Fitting a nanobody to the charged helices of an acyl carrier protein

A protein surface that mixes hydrophobic patches with both positive and negative charges poses a chemical problem: a binder must cover the patches while giving each nearby charge either a partner or access to water. The target here, an acyl carrier protein from Actinomycetes, presents such a surface, mostly on helices. Every structure and outcome below is a computed view of the interface, not a laboratory measurement.

Target sequence: MTQVMSNRMNELREVVAEVLEVEPEEITETSHFVDDHDADSLRAIEILARLEKMYKIEIPQTELPKMENLRAVHDVVKQYAGWQD

Starting nanobody: EVQVVESGGGLVQPGGSLRLSCAASGFSSSFYILLMAWYRQAPGNQHERVAIIDERGRSLYRDSVKGRFTISRDNAKNTGYLQMNSLKSEDTAVYYCATYLIFSRDWSELYEYWGQGTQVTVSS

This is the structural model for those sequences.
């Protein structure tokens, strides 16, 4: 069952899918990048760098361990971009 | 035309060191390098990402090289480096530099350029 997602969640999904070299439809909010999509851990810095440019924010490297799935990426970006959902 | 050129490979004994360089050129000042990464490929294997560094100097490493390899970059020269210490036979591979360029006013497109590779051979 596909969750209905906000415009911002869809933007994050597209970036993550491009970095992980998978189709956006393969990524759910909770699917684990490493375990479910065969990502290596080095792709996390690529995701981080792209999101910082997209939203014009700076995210501390210490947040990288949290960014294991799309929901966690959303929550980190929300915190640093000041999103009011 | 954008060019990416690796250098510094060679033959070294186990426990030895090599320093690889990656020089990027051929693009206007409207572009800059967001990310530089080193990949390697041994015969019969897929490419594997070894290390990556962003424009702020943040870096990550594959577990098998962590503590032995150090990635760095000189943004003014559009050049990246991979210092490889305590080399092991399993580090034998062709090493490729990948650069990811972004247009300074429009981040939405990221342009990927690869070098031709430089051979690293670790053998007694």

Numbering runs sequentially along each chain, with no antibody scheme, and all changes are in the binder. At the start, binder Ile52 and Leu60 in CDR2 cover target Leu42 and Ile45, while binder Arg56 and Arg58 pair with target Glu52. CDR1 and CDR3 meet around target Lys53. Each mutant is built on and compared with the baseline, the best design so far.

The first mutant changes arginine 58 to isoleucine, leucine 60 to valine, leucine 101 to valine and tryptophan 107 to arginine. The predicted consequence is greatly weakened binding. Isoleucine cannot keep the salt bridge to target Glu52, and the new arginine replaces a ring lying against target Arg50, Lys53 and Met54. Lost attraction and added repulsion are plausible causes, but the mutant has no reliable pose to confirm them.

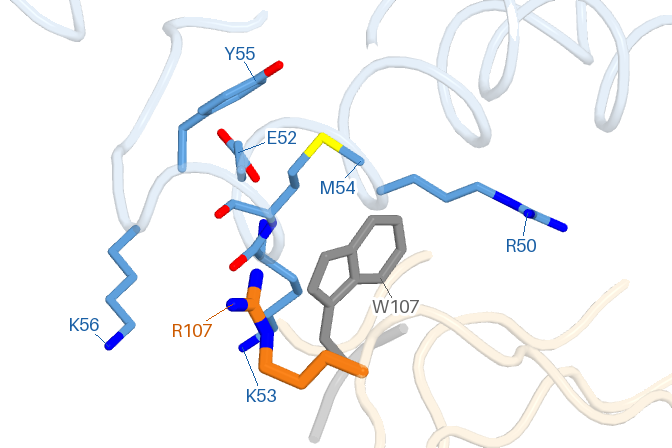
Tryptophan 107 to arginine, overlaid on the earlier pose near target Arg50, Lys53 and Met54, with the old side chain gray, the new one orange and target residues blue. The close-ups each come from a single predicted structure, whose polar contacts are dashed; the text follows the consensus of the predictions, so the two can differ.

Once arginine 58 is changed to aspartate and tryptophan 107 to tyrosine, the modelled interaction weakens. The new contacts are uncertain, but aspartate would face target Glu52 with a like charge where arginine offers an opposite one.

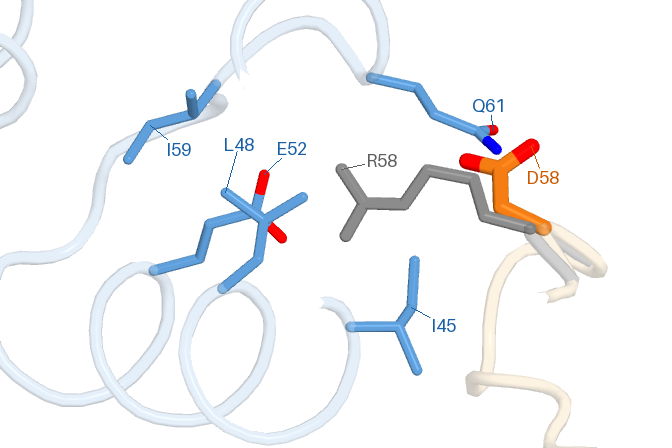
Arginine 58 to aspartate, overlaid on the earlier pose near target Leu48, Glu52 and Gln61.

Between the baseline and a mutant changing serine 59 to phenylalanine and leucine 60 to glutamine, neither is predicted to bind clearly better. Position 59 hydrogen-bonds to target Gln61 through its backbone, so phenylalanine can keep that bond. Glutamine still touches target Leu42 but gives up Ile45 and Leu64, suggesting that leucine is not essential here.

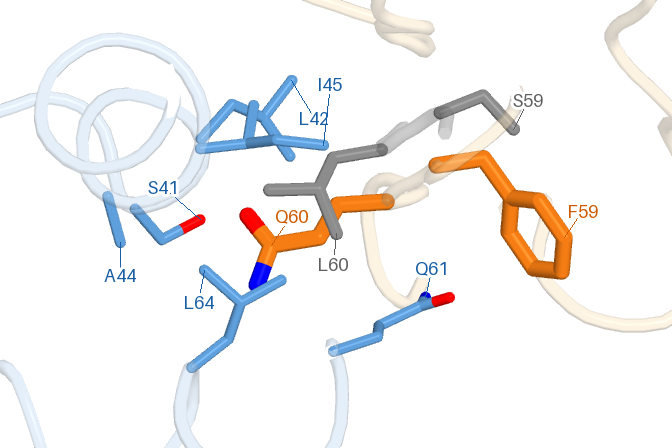
Leucine 60 to glutamine and serine 59 to phenylalanine, beside target Leu42, Ile45 and Gln61.

Changing leucine 34 to isoleucine and arginine 56 to lysine greatly weakens predicted binding. In the baseline, the leucine rests on target Ala49 and Lys53, and the arginine pairs with target Glu52 and Glu58. Both changes are conservative, and without a dependable structure the contacts do not explain the loss.

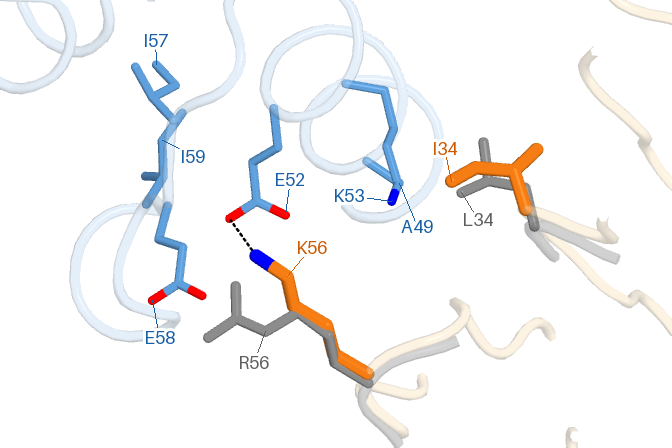
Arginine 56 to lysine and leucine 34 to isoleucine, with target Ala49, Glu52, Lys53 and Glu58.

Once serine 59 is changed to arginine and tryptophan 107 to leucine, the modelled interaction persists about unaltered. The backbone bond to target Gln61 survives again. Leucine only grazes target Lys53, so the broad contact of the tryptophan may be worth less than it appears.

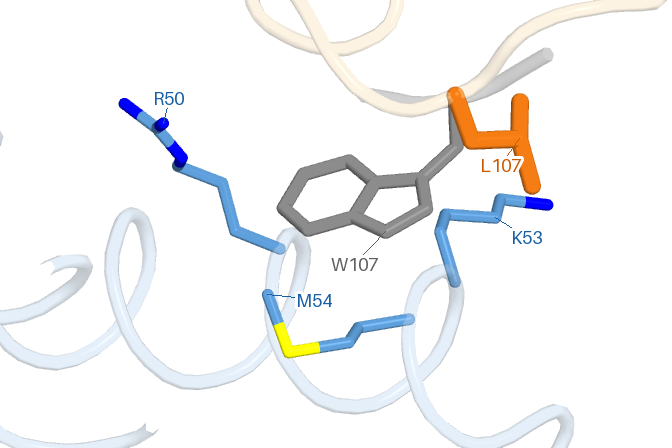
Tryptophan 107 to leucine, beside target Arg50, Lys53 and Met54.

Between the baseline and a mutant changing leucine 35 to proline and tyrosine 61 to glutamate, the better predicted binder is the baseline, by far. The leucine lies against target Glu46, while the tyrosine just brushes target Leu42. Proline removes a backbone hydrogen-bond donor and may distort the nanobody, although no trustworthy pose emerges to show this.

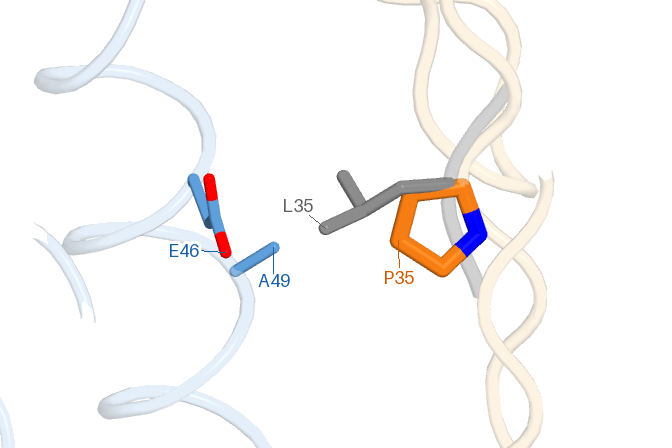
Leucine 35 to proline, overlaid on the earlier pose near target Glu46 and Ala49.

The expected consequence of changing leucine 34 to glutamate and tryptophan 107 to arginine is weakened binding. The mutant's placement is unresolved. In the old arrangement, glutamate would press a charge against nonpolar target Ala49, and arginine would again sit among positive charges.

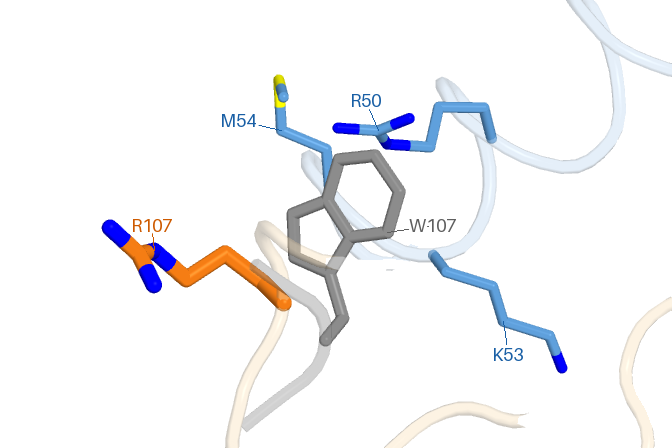
Tryptophan 107 to arginine, with target Arg50, Lys53 and Met54.

Once leucine 34 is changed to tyrosine, aspartate 54 to asparagine, serine 59 to alanine and tryptophan 107 to phenylalanine, the computed interaction weakens. Asparagine should relieve the like-charge approach to target Glu52, whereas tyrosine may crowd target Ala49. With four changes and no settled pose, the cause remains open.

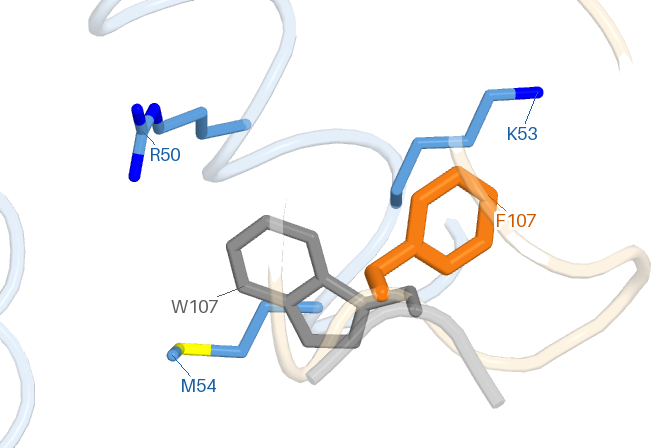
Tryptophan 107 to phenylalanine, overlaid on the earlier pose near target Arg50, Lys53 and Met54.

Of the baseline and a mutant changing aspartate 54 to tyrosine and isoleucine 102 to tyrosine, the baseline is predicted to bind far better. The aspartate lies near target Glu52, and the isoleucine has no consistent target contact. The new geometry is uncertain, but a ring at position 54 may be too large to fit against the helix.

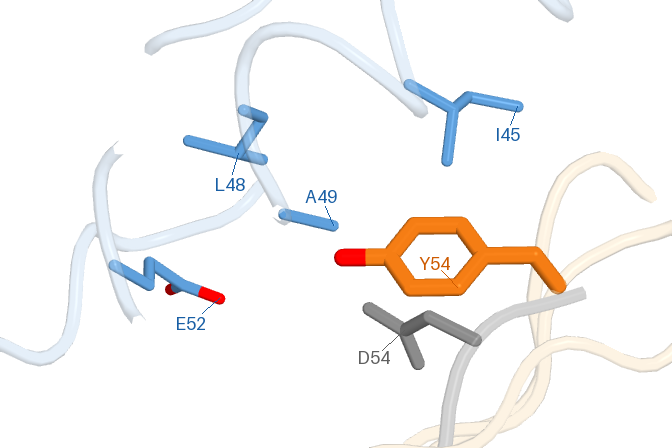
Aspartate 54 to tyrosine, among target Ile45, Leu48, Ala49 and Glu52.

Another mutant changes tyrosine 32 to leucine, leucine 35 to isoleucine, arginine 58 to lysine and leucine 110 to phenylalanine. The predicted consequence is much weaker binding. The tyrosine's hydrogen bond to target Lys53 becomes impossible, and contacts with target Glu46, Arg50 and Glu52 may shift. No credible pose is available to separate these effects.

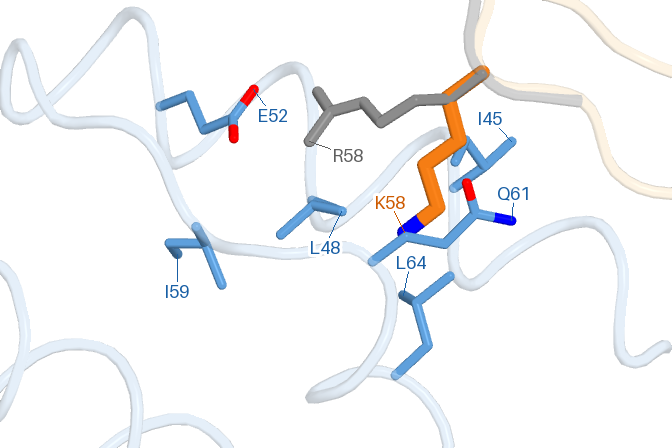
Arginine 58 to lysine, overlaid on the earlier pose near target Leu48, Glu52, Ile59 and Gln61.

Once glutamate 55 is changed to tyrosine and tryptophan 107 to glutamate, the modelled interaction strengthens greatly. Position 55 trades a salt bridge with target Lys53 for packing against target Ala49 and Lys53 and a hydrogen bond to target Glu52. The new glutamate also touches that lysine, and binder Leu34 and Asp54 gain contacts with target Arg50 and Ile45, respectively. In effect, an acid moves from near an acidic target residue to a basic patch, and a ring takes its place. Both changes may help, and the pair is carried forward in the new baseline.

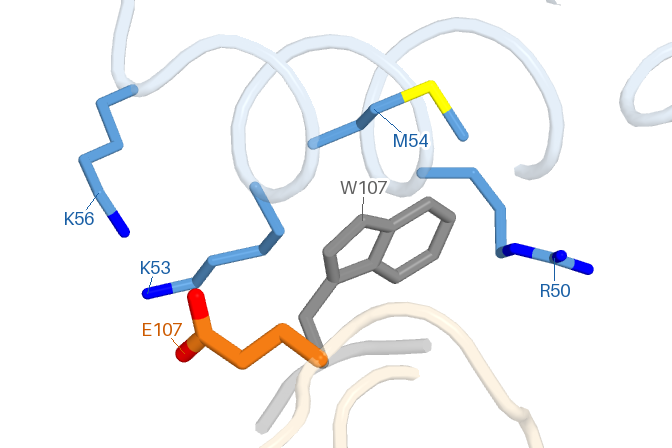
Tryptophan 107 to glutamate, beside target Arg50, Lys53, Met54 and Lys56.

Between this baseline and a mutant changing arginine 56 to lysine and tyrosine 100 to threonine, the better predicted binder is the mutant, which becomes the baseline. Lysine keeps the salt bridges to target Glu52 and Glu58, and threonine drops a marginal contact with target Glu46. Binder Glu107 now forms salt bridges with target Lys53 and Lys56, a likely source of the gain. The earlier loss with the same lysine may therefore reflect the accompanying isoleucine 34 or the different background.

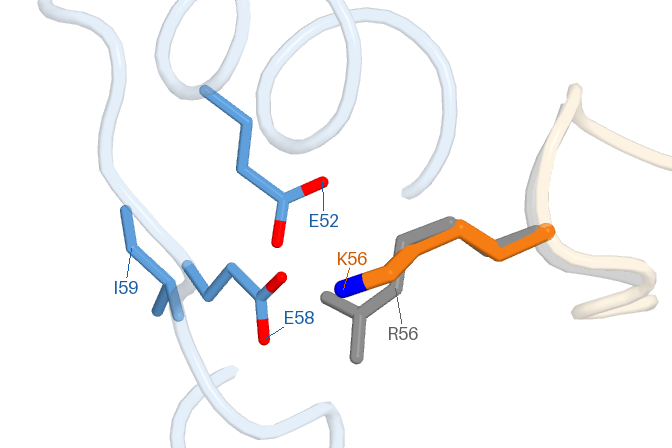
Arginine 56 to lysine, with target Glu52, Glu58 and Ile59.

Changing leucine 60 to glutamate, serine 104 to arginine, arginine 105 to serine and leucine 110 to asparagine strengthens predicted binding. Glutamate still lies against target Leu42 and Ile45 and adds a hydrogen bond to target Ser41, so its carbon stem and polar tip seem suited to the edge of this patch. Positions 104 and 105 make no lasting contact, and asparagine only skims target Glu18 and Arg50. Binder Arg49 and Asp54 gain contacts with target Asp40 and Ala49, while binder Arg58 loses its bond to the backbone of target Ile59. All four changes enter the baseline.

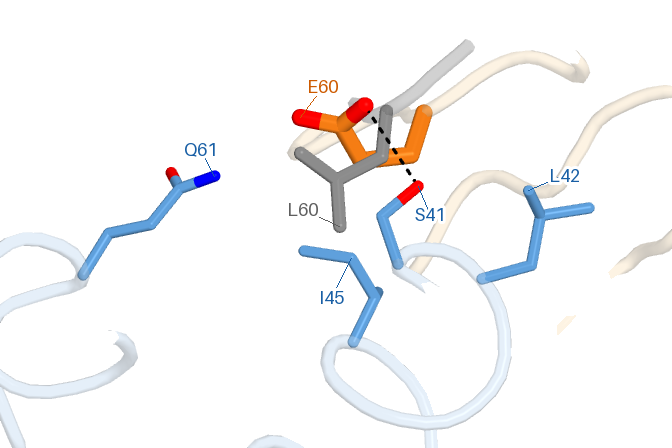
Leucine 60 to glutamate, beside target Ser41, Leu42 and Ile45.

Once tyrosine 55 is changed to glutamate, lysine 56 to arginine, glutamate 107 to tryptophan and asparagine 110 to leucine, the computed interaction weakens sharply. Restoring these starting residues leaves no well-defined complex. It removes both the tyrosine's packing and the salt bridges to target Lys53 and Lys56, which supports their importance without isolating either.

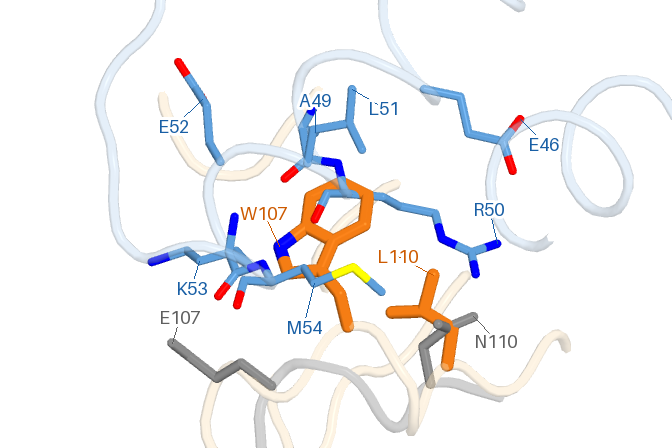
Glutamate 107 to tryptophan and asparagine 110 to leucine, overlaid on the earlier pose near target Arg50, Lys53 and Met54.

Of the baseline and a mutant changing tyrosine 55 to tryptophan and lysine 56 to methionine, the baseline is expected to bind far better. Both original residues engage target Glu52, but tryptophan lacks the hydroxyl and methionine the charge. Leaving that acid with fewer partners is a reasonable explanation, though the mutant cannot be placed with confidence.

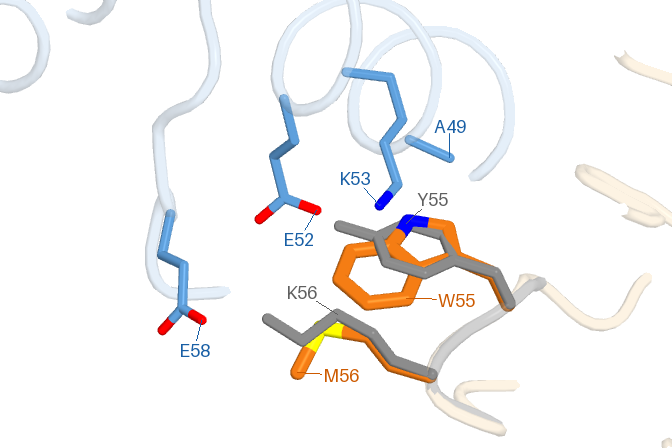
Tyrosine 55 to tryptophan and lysine 56 to methionine, overlaid on the earlier pose near target Ala49, Glu52, Lys53 and Glu58.

The predicted consequence of changing threonine 100 to tyrosine and glutamate 107 to proline is greatly weakened binding. Tyrosine gains contact with target Arg50, but proline makes no stable contact, and the salt bridges to target Lys53 and Lys56 disappear. Their loss, perhaps with an altered loop shape, probably outweighs the added packing.

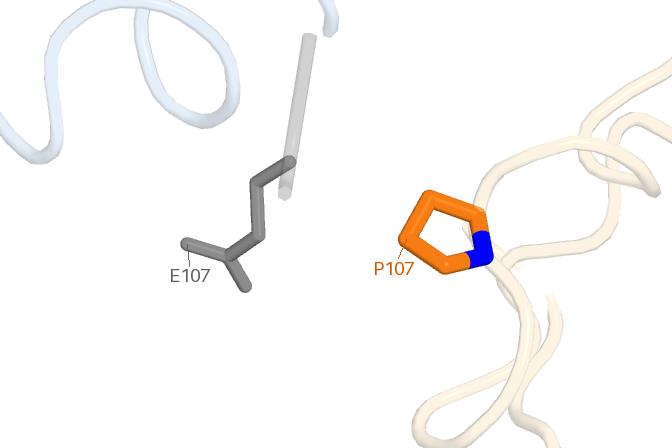
Glutamate 107 to proline, with the old binder overlaid on the new pose and no target residue near enough to draw.

Once leucine 34 is changed to tryptophan and leucine 35 to tyrosine, the modelled interaction weakens greatly. Locally, tryptophan adds target Lys53 to its contacts with Ala49 and Arg50, and tyrosine adds hydrogen bonds to target Glu46 and Arg50. Elsewhere, binder Arg49 leaves target Asp40, binder Asp54 leaves target Ala49, and binder Glu107 loses its bridge to target Lys56. The larger rings may prop the surfaces apart.

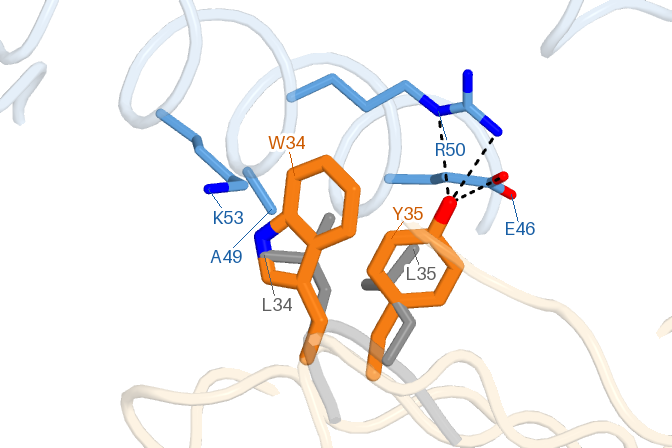
Leucine 34 to tryptophan and leucine 35 to tyrosine, against target Glu46, Ala49, Arg50 and Lys53.

Between the baseline and a mutant changing aspartate 54 to isoleucine, lysine 56 to histidine, arginine 58 to tyrosine and glutamate 60 to threonine, the better predicted binder is the baseline, by a wide margin. Isoleucine keeps the aspartate's packing, but two salt bridges to target Glu52 give way to a hydrogen bond from histidine. Threonine loses the bond to target Ser41 and scarcely reaches Leu42 and Ile45, and binder Glu107 no longer pairs with target Lys53. These polar losses together plausibly explain the result.

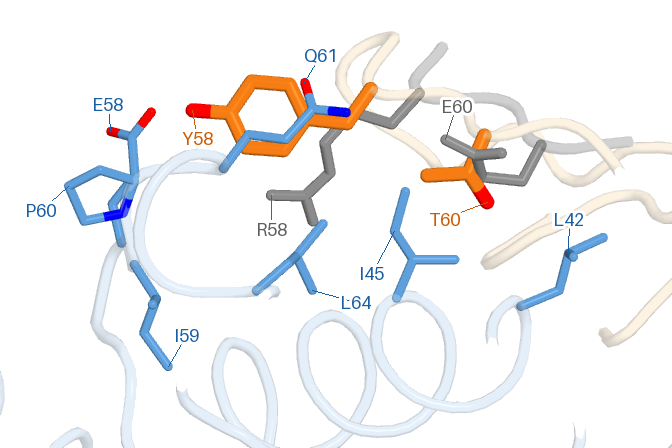
Arginine 58 to tyrosine and glutamate 60 to threonine, with target Leu42, Ile45 and Gln61.

The best design overall thus carries Tyr55, Lys56, Glu60, Thr100, Arg104, Ser105, Glu107 and Asn110. Its interface is confidently modelled, and it is predicted to bind far better than the starting nanobody.

Final sequence: EVQVVESGGGLVQPGGSLRLSCAASGFSSSFYILLMAWYRQAPGNQHERVAIIDYKGRSEYRDSVKGRFTISRDNAKNTGYLQMNSLKSEDTAVYYCATTLIFRSDESENYEYWGQGTQVTVSS

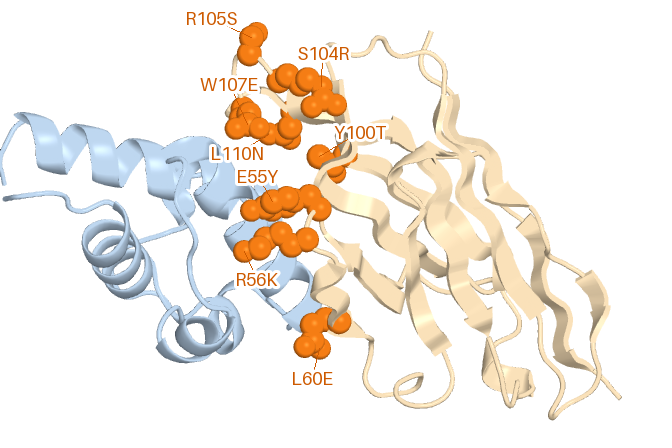
The whole final complex, with the target pale blue, the binder pale orange and the side chains that differ from the start as orange spheres.

The predictions favor a binder that answers this target's charges locally. Positive side chains at binder positions 56 and 58 pair with target Glu52, and glutamate at 107 pairs with target Lys53 and Lys56. Tyrosine at 55 lies across the helix while bonding to target Glu52, and binder Tyr32 holds target Lys53. Binder Ile52 covers target Leu42 and Ile45, joined at position 60 by a side chain long enough to pack there and polar enough to bond to target Ser41. Position 59, which interacts through its backbone, appears tolerant.

The predictions also favor keeping leucines at binder positions 34 and 35. They disfavor designs with large rings at 34, 35 or 54, proline at 35 or 107, arginine at 107, or no positive charge at 56 or 58. Because every mutant combines changes, these preferences are inferences, but together they suggest that matched charge and modest size serve this surface better than added bulk.